# Mutations at the interface of an antibody Fv and a HicB-like antitoxin

The target was a HicB-like antitoxin domain-containing protein from Bacteroidales.

Target sequence: MGTISIIIERADDGTYGAYAENVPGIYGMGRTAAEVKQSIRDAIDTVKESLDTPPPAVLLGDYELAFHYATAEIYS

Starting Fv, with heavy (HC) and light (LC) chains each numbered sequentially: VH: EVQLVQSGAEVKKPGASVKVSCKASGFSFASFIFHWVRQAPGQGLEWIGGIDLLVRRTIYRRKFQGRVTMTADTSTSTVYMELSSLRSEDTAVYYCARLLQFTLAYWGQGTLVTVSS VL: DVQVTQSPSSLSASVGDRVTITCRSSQSISGGGSIIEISWYLHKPGKAPQLLIYETSYRASGVPDRFSGSGSGTDFTLTISSLQPEDFATYYCMQEDFFSYTFGQGTKVEIK

Backbone model:
């Protein structure tokens, strides 16, 4: 089972960007955690469904997503 | 075969501290996020906080700020939660859990901490 | 803080019954376009909690298809289509918001 590590970073305008650290071409964005997660899933689906470029091998087997929040600590 | 194995039960007096360990196996330890959840007798589940080993960050529920510290030892694949200034209402079963897609997919067996005079 | 309320707090049911548990988040829309996600857990005394449903409607690996989740906005539902003997337990919903989690108070499902 492979792991896709997603790094979530807060932009200056208060939105969040995300990228897969270990899988090229996977990017996402959103204003909330749910939006970022969905954006990343949509990007993965796009890569897996592409007819022009074969998907990276990790996407062909079983994998899991690991989301990492890389901006400054936020306590709630 | 992801496994999280926690340290054994603890009995503490009010004002003391407790440090619970959670040893991980069956996956790469350094790439994961761990959280701690407790359940007091007759109560529901309560999230305490978490530690992200990749970006080296912690986040604690505000209720526990200043009393909880979460750490990790990558050489032993172990995460720790230390809770200080214990009170009787801290009596609970404490669980570690591994994050999967922002959900708590893998859980340790739990550690009973009893705080009594 | 976000509050998450389950209904009912307990119920009695027989094997084979259809069971429905609801979860409501107090989160108001503050940033526009917010999407609330809920996960569902099963918990038996003396055992670790078990993830059943993540992201509102996806079953976790190894979870039988009699468990299903649905919902949107602030209202969410866990359904057990035909209750089995091993399903008598306490069920919790949980809301996630950027590495901060809030559990509902739980719903105890007891044998009738």
């Amino acid at each position: 089972m492979g792991t896709i590590s997603i790094i979530i970073e807060r932009a200056d305008d208060g939105t969040y960007g995300a990228y897969a650290e270990n899988v090229p071409g996977i990017y996402g964005m959103g204003r909330t955690a749910a939006e970022v997660k969905q954006s990343i899933r949509d990007a993965i689906d796009t890569v897996k469904e592409s007819l022009d470029t074969p998907p990276p091998a990790v996407l062909l087997g079983d994998y899991e997503l690991a989301f990492h929040y890389a901006t400054a600590e936020i306590y709630s | 075969e992801v496994q999280l194995v926690q340290s054994g039960a603890e009995v503490k007096k009010p004002g003391a501290s407790v440090k619970v360990s959670c040893k991980a196996s069956g996956f790469s330890f350094a790439s994961f996020i761990f959280h701690w959840v407790r359940q007091a007798p007759g109560q529901g589940l309560e999230w305490i906080g978490g530690i992200d080993l990749l970006v080296r960050r912690t986040i604690y529920r505000r209720k526990f700020q200043g009393r909880v510290t979460m750490t990790a030892d990558t050489s032993t694949s172990t995460v720790y939660m230390e809770l200080s200034s214990l009170r009787s209402e801290d009596t609970a079963v404490y669980y570690c859990a591994r994050l999967l897609q922002f959900t708590l997919a893998y859980w340790g067996q739990g550690t009973l901490v009893t705080v009594s005079s | 803080d976000v509050q998450v309320t389950q209904s009912p707090s307990s119920l009695s049911a027989s094997v084979g019954d259809r069971v429905t548990i609801t979860c409501r988040s107090s989160q108001s829309i503050s940033g526009g376009g917010s999407i609330i996600e809920i996960s569902w857990y099963l918990h038996k005394p003396g055992k670790a909690p078990q993830l059943l449903i993540y992201e509102t409607s996806y079953r976790a690996s190894g979870v039988p298809d009699r468990f299903s989740g649905s919902g949107s906005g602030t209202d969410f539902t866990l359904t057990i289509s035909s209750l089995q003997p091993e399903d008598f337990a306490t069920y919790y919903c949980m809301q996630e918001d950027f590495f901060s989690y809030t559990f509902g108070q739980g719903t105890k499902v007891e044998i009738k």

All structures, and the effect of every change on binding, were computed rather than measured.

## The heavy-chain loops and their neighbours

When HC Leu54Val/Phe102Leu was applied to the starting Fv, predicted binding stayed about level. HC Leu54 in CDR-H2 had rested against target His68, and HC Phe102 in CDR-H3 against target Lys37 and Phe67. Both replacements were smaller but still hydrophobic. The variant could not be placed reliably on the target, so its contacts were unknown, and the starting Fv remained the working design.

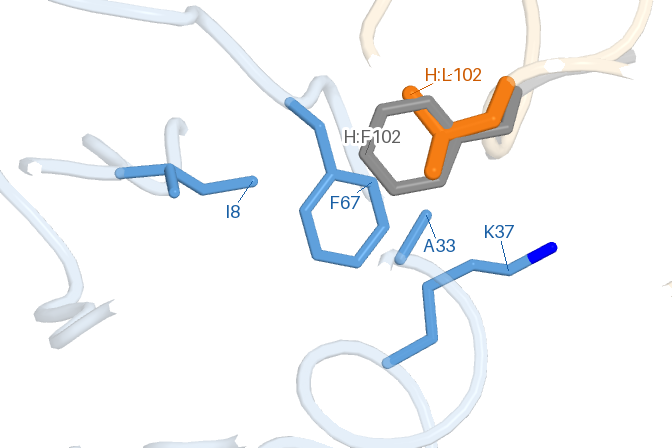
HC Phe102Leu is shown with the old side chain in gray, the new in orange, and target Ile8, Ala33, Lys37 and Phe67 in blue. Only one of the repeated predictions is pictured each time, with dashes for its possible hydrogen bonds; the description keeps to bonds found in a majority of the models.

HC Phe32Tyr with LC Phe99Gly was predicted to leave the Fv binding more tightly, and both mutations were carried forward. In CDR-H1, HC Phe32 had simply lain against target Glu64. Tyrosine, with its added hydroxyl, hydrogen-bonded to target Thr3 and Glu64 and also contacted Ala66. In CDR-L3, glycine gave up the packing of LC Phe99 against target His68 and Tyr69, and the nearby LC Glu96 lost its salt bridge to target Lys37. The new hydrogen bonds plausibly outweighed these losses, although neither mutation was tested alone.

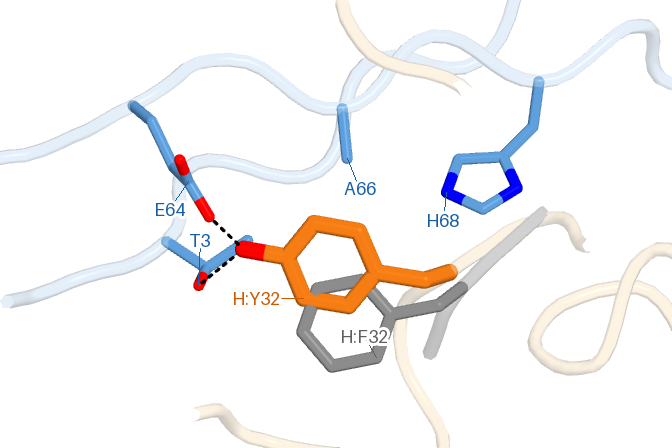
HC Phe32Tyr is shown with target Thr3, Glu64, Ala66 and His68.

Carrying HC Ser31Met/Asp52Ser, the Fv was expected to attach far less firmly, and the pair was rejected. Both original residues had hydrogen-bonded to target His68, HC Ser31 through its backbone. No dependable pose emerged, so disruption around this histidine, whether from a bulkier methionine or a missing carboxylate, remained an inference.

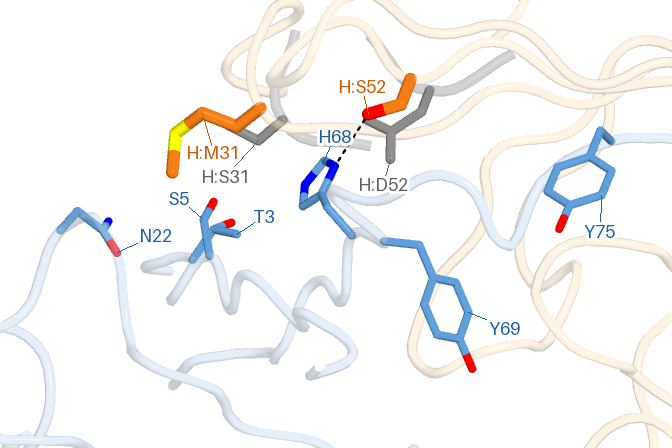
HC Ser31Met/Asp52Ser is shown with target Thr3, Ser5, Asn22, His68, Tyr69 and Tyr75.

With HC Gln101Glu, computed binding rose sharply, and this variant became the working design. The CDR-H3 glutamine had hydrogen-bonded to target Arg41 and made a backbone hydrogen bond with target Lys37. Glutamate formed salt bridges to both helix residues while staying against target Phe67, and the adjacent HC Phe102 gained contact with target Ile8. Because the two side chains are nearly the same shape, the gain most likely came from placing a negative charge against this basic patch.

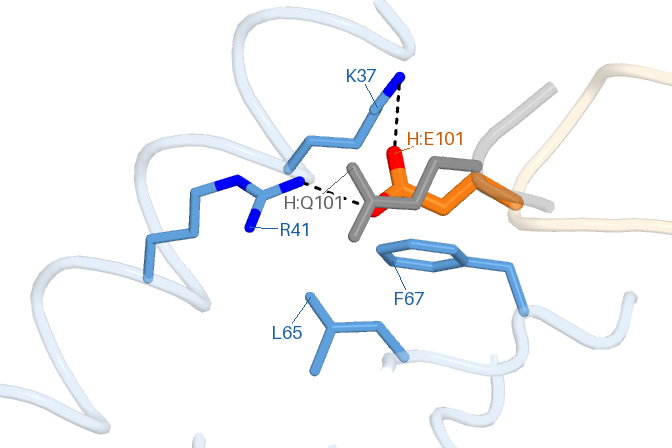
HC Gln101Glu is shown with target Lys37, Arg41, Leu65 and Phe67.

HC Phe102Leu with LC Ser100His left the modelled Fv binding less tightly and was not kept. HC Phe102 now spanned target Ile8, Ala33, Lys37, Phe67 and Tyr69, whereas leucine reached only Phe67 and Tyr69. LC His100 settled against target Tyr75, which serine had only grazed. Poorer filling of a largely hydrophobic pocket was a plausible cause, though the histidine could have contributed.

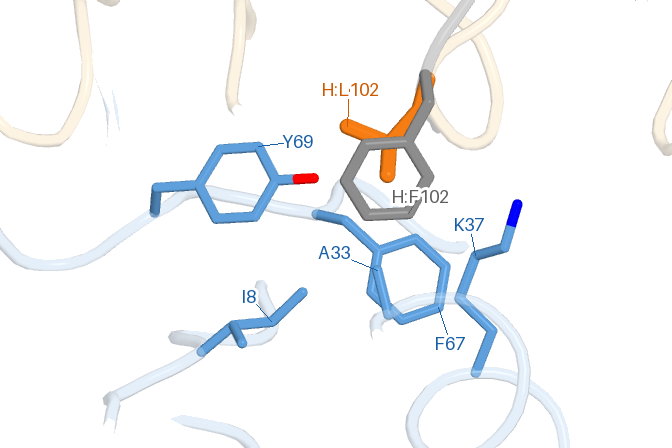
HC Phe102Leu is shown with target Ile8, Ala33, Lys37, Phe67 and Tyr69.

Bearing HC Arg57Met/Arg98Lys, the Fv was predicted to hold less firmly, so both arginines stayed. Methionine preserved contact with target Thr71 but lost the hydrogen bond to the backbone of target Tyr69. The shorter lysine scarcely reached target Glu64, the salt-bridge partner of HC Arg98, suggesting that charge alone was insufficient there. Hydrogen bonds from HC Ser31 to target His68 and from HC Tyr32 to target Thr3 also disappeared, and contacts gained elsewhere apparently did not compensate.

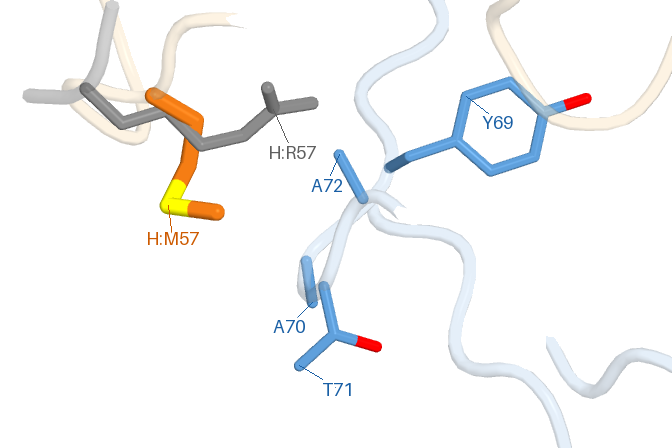
HC Arg57Met is shown with target Tyr69, Ala70, Thr71 and Ala72.

## Contacts along the target strands

When LC Ile35Leu/Phe98Ile was introduced, predicted binding hardly moved, and the working design stood. In CDR-L1, leucine lay against target Thr32, Ala33 and Tyr69, where isoleucine had only brushed Thr32. In CDR-L3, removing the ring of LC Phe98 cost contacts with target Arg10 and Tyr16, leaving Tyr69. Packing was thus redistributed without evident benefit.

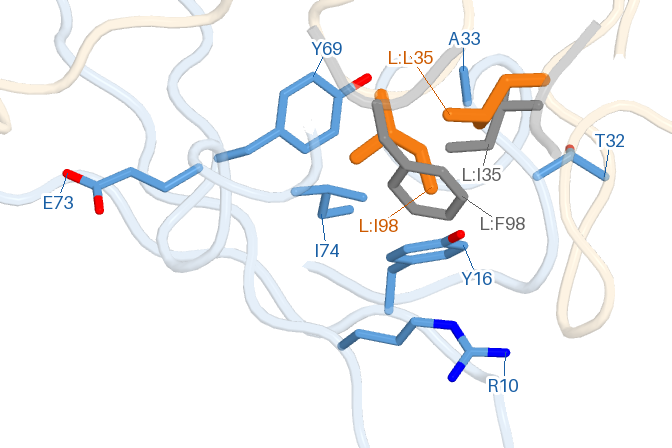
LC Ile35Leu/Phe98Ile is shown with target residues including Arg10, Tyr16, Thr32, Ala33 and Tyr69.

HC Ile33Ser/Leu100Tyr was predicted to leave binding about as tight as before and was not adopted. Serine lost most of the contact that HC Ile33 had made with target His68, while tyrosine lay against target Glu64 as leucine had. Both sites seemed tolerant of a change in size, unless opposing effects cancelled.

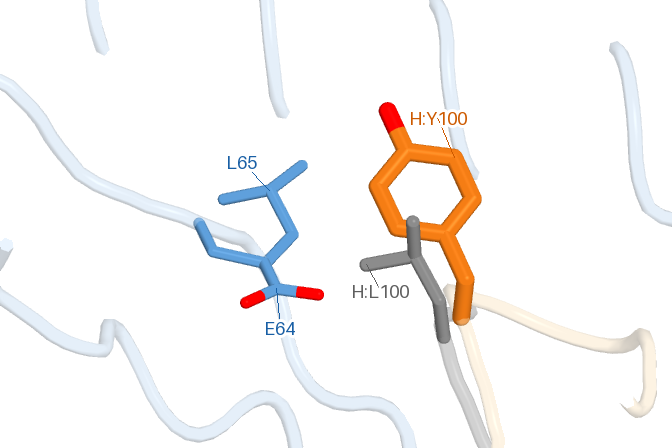
HC Leu100Tyr is shown with target Glu64 and Leu65.

Carrying HC Tyr32Phe/Glu101Asp, the Fv was expected to attach much less firmly, and the variant was discarded. Without its hydroxyl, HC residue 32 no longer hydrogen-bonded to target Thr3 or Glu64. Aspartate, one methylene shorter than glutamate, kept the salt bridge to target Lys37 but lost Arg41 and Phe67. Both the hydroxyl and the reach of the acid may have mattered, but their shares could not be separated.

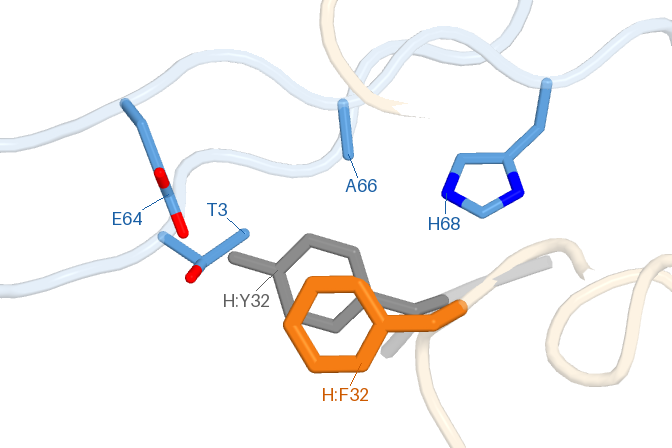
HC Tyr32Phe is shown with target Thr3, Glu64, Ala66 and His68.

## The light-chain loops near target Arg10

When LC Phe98Glu was applied alone, computed binding stayed essentially flat, and the working design was unchanged. Glutamate retained the ring's contacts with target Tyr16 and Tyr69, adding a salt bridge to Arg10 and a hydrogen bond to Tyr16. The cost of stripping water from a carboxylate may have offset these bonds.

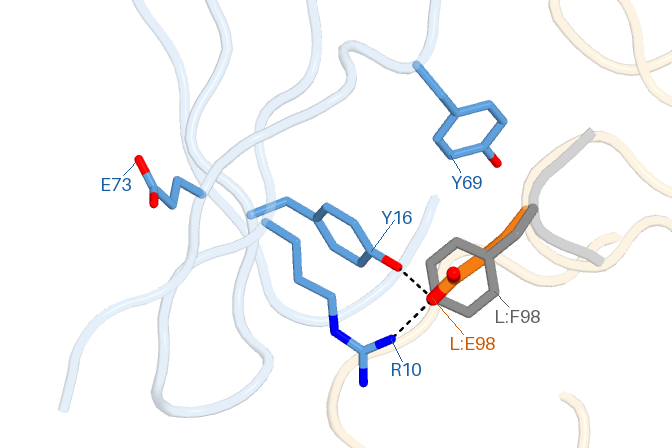
LC Phe98Glu is shown with target Arg10, Tyr16, Tyr69 and Glu73.

LC Phe98Ile by itself left the modelled Fv binding about as tightly and was set aside. Isoleucine touched target Tyr69 but no longer Arg10 or Tyr16. Since aromatic, acidic and aliphatic residues fared alike, this position appeared permissive.

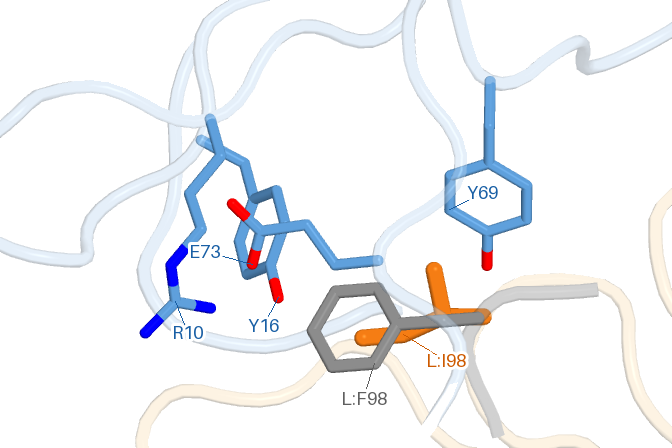
LC Phe98Ile is shown with target Arg10, Tyr16, Tyr69 and Glu73.

With LC Gly32Ser/Ile35Val, the Fv was predicted to attach with similar firmness, and neither mutation was kept. The original residues had only skimmed target Arg10 and Thr32, respectively, and their replacements made no lasting contact. There was probably little to lose at these CDR-L1 sites.

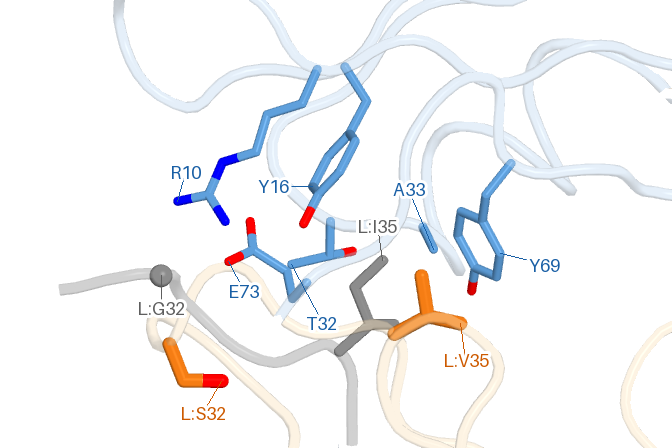
LC Gly32Ser/Ile35Val is shown with target residues including Arg10, Tyr16, Thr32 and Ala33.

On introducing LC Gly31Arg, predicted binding held roughly steady, and glycine was retained. Arginine brought a like charge close to target Arg10, which glycine had scarcely contacted. LC Phe98 lost its contact with that arginine, and HC Glu101 its salt bridge to target Lys37. The contacts did not explain the absence of a penalty.

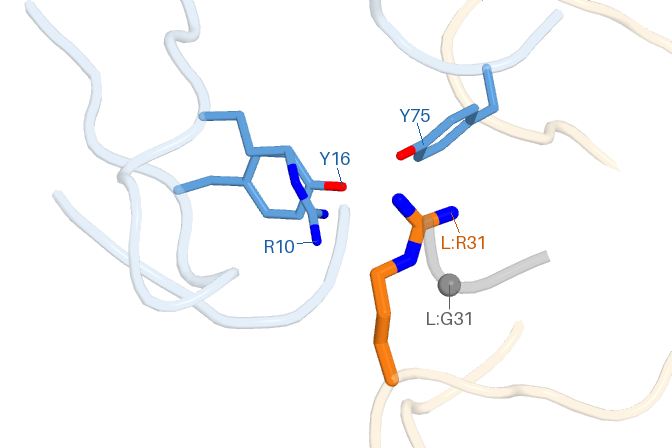
LC Gly31Arg is shown with target Arg10, Tyr16 and Tyr75, with the previous binder superposed on the new pose.

## CDR-H3 and the surrounding rim

HC Leu54Arg/Phe102Leu was predicted to leave the Fv binding far less tightly and was rejected. Arginine preserved contact with target His68 and added a salt bridge to target Glu21. However, HC Leu102 again lost target Ile8, Ala33 and Lys37, and the bridge from HC Glu101 to target Lys37 broke. Leucine had been tolerated in the starting Fv, where the ring made fewer contacts, so phenylalanine may have mattered more once it filled the pocket. No variant isolated this mutation.

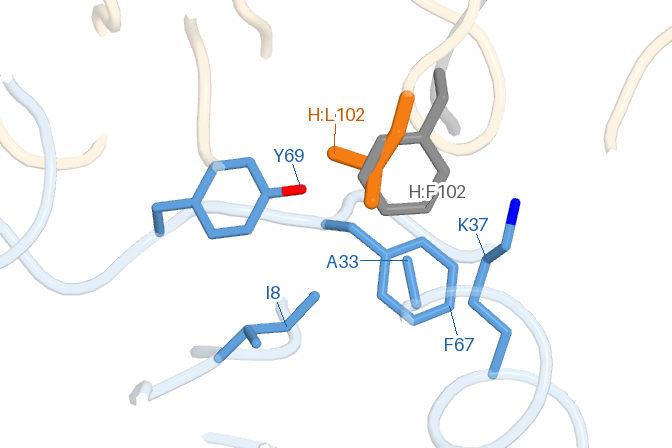
HC Phe102Leu is shown among target Ile8, Ala33, Lys37, Phe67 and Tyr69.

Carrying HC Leu99Glu with LC Phe98Glu, the Fv was expected to attach more firmly, and both entered the working design. LC Glu98 again bonded to target Arg10 and Tyr16. As that mutation had been neutral alone, the gain pointed to HC Glu99, by itself or in combination. Yet this residue only grazed target Phe67, where leucine had made no stable contact. Meanwhile, HC Tyr32 lost packing against target Glu64, and HC Glu101 its bridge to target Lys37. The contacts therefore did not account for the improvement.

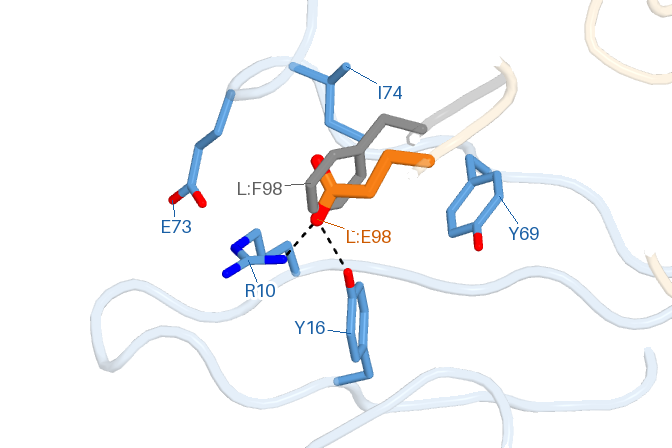
LC Phe98Glu is shown with target Arg10, Tyr16, Tyr69, Glu73 and Ile74.

When LC Ser34Asn was applied, computed binding remained much the same, and serine was kept. It had rested against target Thr32, whereas asparagine found no consistent partner, suggesting that this contact contributed little.

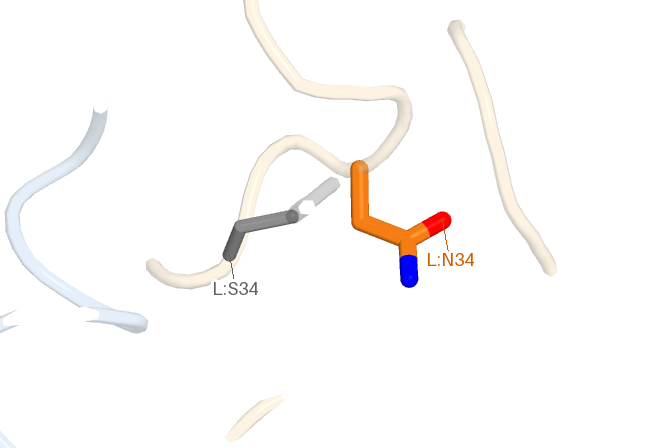
LC Ser34Asn is shown with the previous binder superposed on the new pose and no target residue near enough to draw.

## The complete interface

The best design combined HC Phe32Tyr/Leu99Glu/Gln101Glu with LC Phe98Glu/Phe99Gly. Its interface was modelled with confidence, and its predicted binding was far stronger than that of the starting Fv.

Final sequence: VH: EVQLVQSGAEVKKPGASVKVSCKASGFSFASYIFHWVRQAPGQGLEWIGGIDLLVRRTIYRRKFQGRVTMTADTSTSTVYMELSSLRSEDTAVYYCARELEFTLAYWGQGTLVTVSS VL: DVQVTQSPSSLSASVGDRVTITCRSSQSISGGGSIIEISWYLHKPGKAPQLLIYETSYRASGVPDRFSGSGSGTDFTLTISSLQPEDFATYYCMQEDEGSYTFGQGTKVEIK

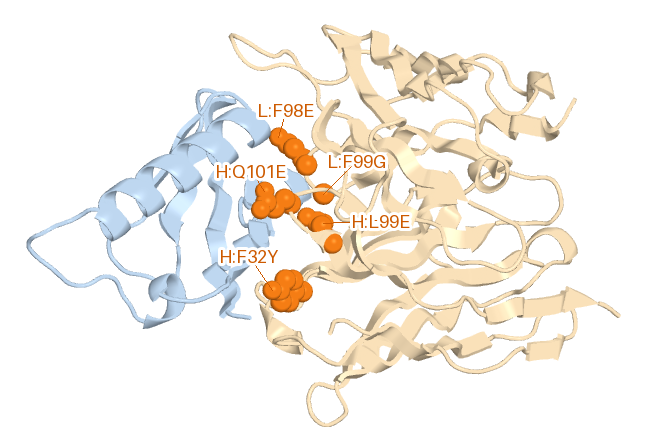
The final complex is shown with the target in pale blue, the binder in pale orange, and side chains differing from the start as orange spheres.

The predictions favored acidic residues facing target Lys37 and Arg41. The clearest case was glutamate at HC 101, long enough to reach Arg41, with LC Glu37 and LC Glu55 engaging the same patch. Paired mutations supported, less directly, phenylalanine at HC 102 for the pocket around target Ile8, Phe67 and Tyr69, and tyrosine at HC 32 with arginine at HC 98 for target Glu64. They also favored keeping the hydrogen bonds from HC Ser31, Asp52 and Arg57 to target His68 and Tyr69. Glutamate at HC 99 was favored alongside glutamate at LC 98.

The changes to avoid were those that together shortened the acid at HC 101, shrank a well-seated HC Phe102 or removed the heavy chain's polar bonds to the target, in the combinations tested. Mutations confined to CDR-L1 or LC 98 were tolerated but brought no predicted gain.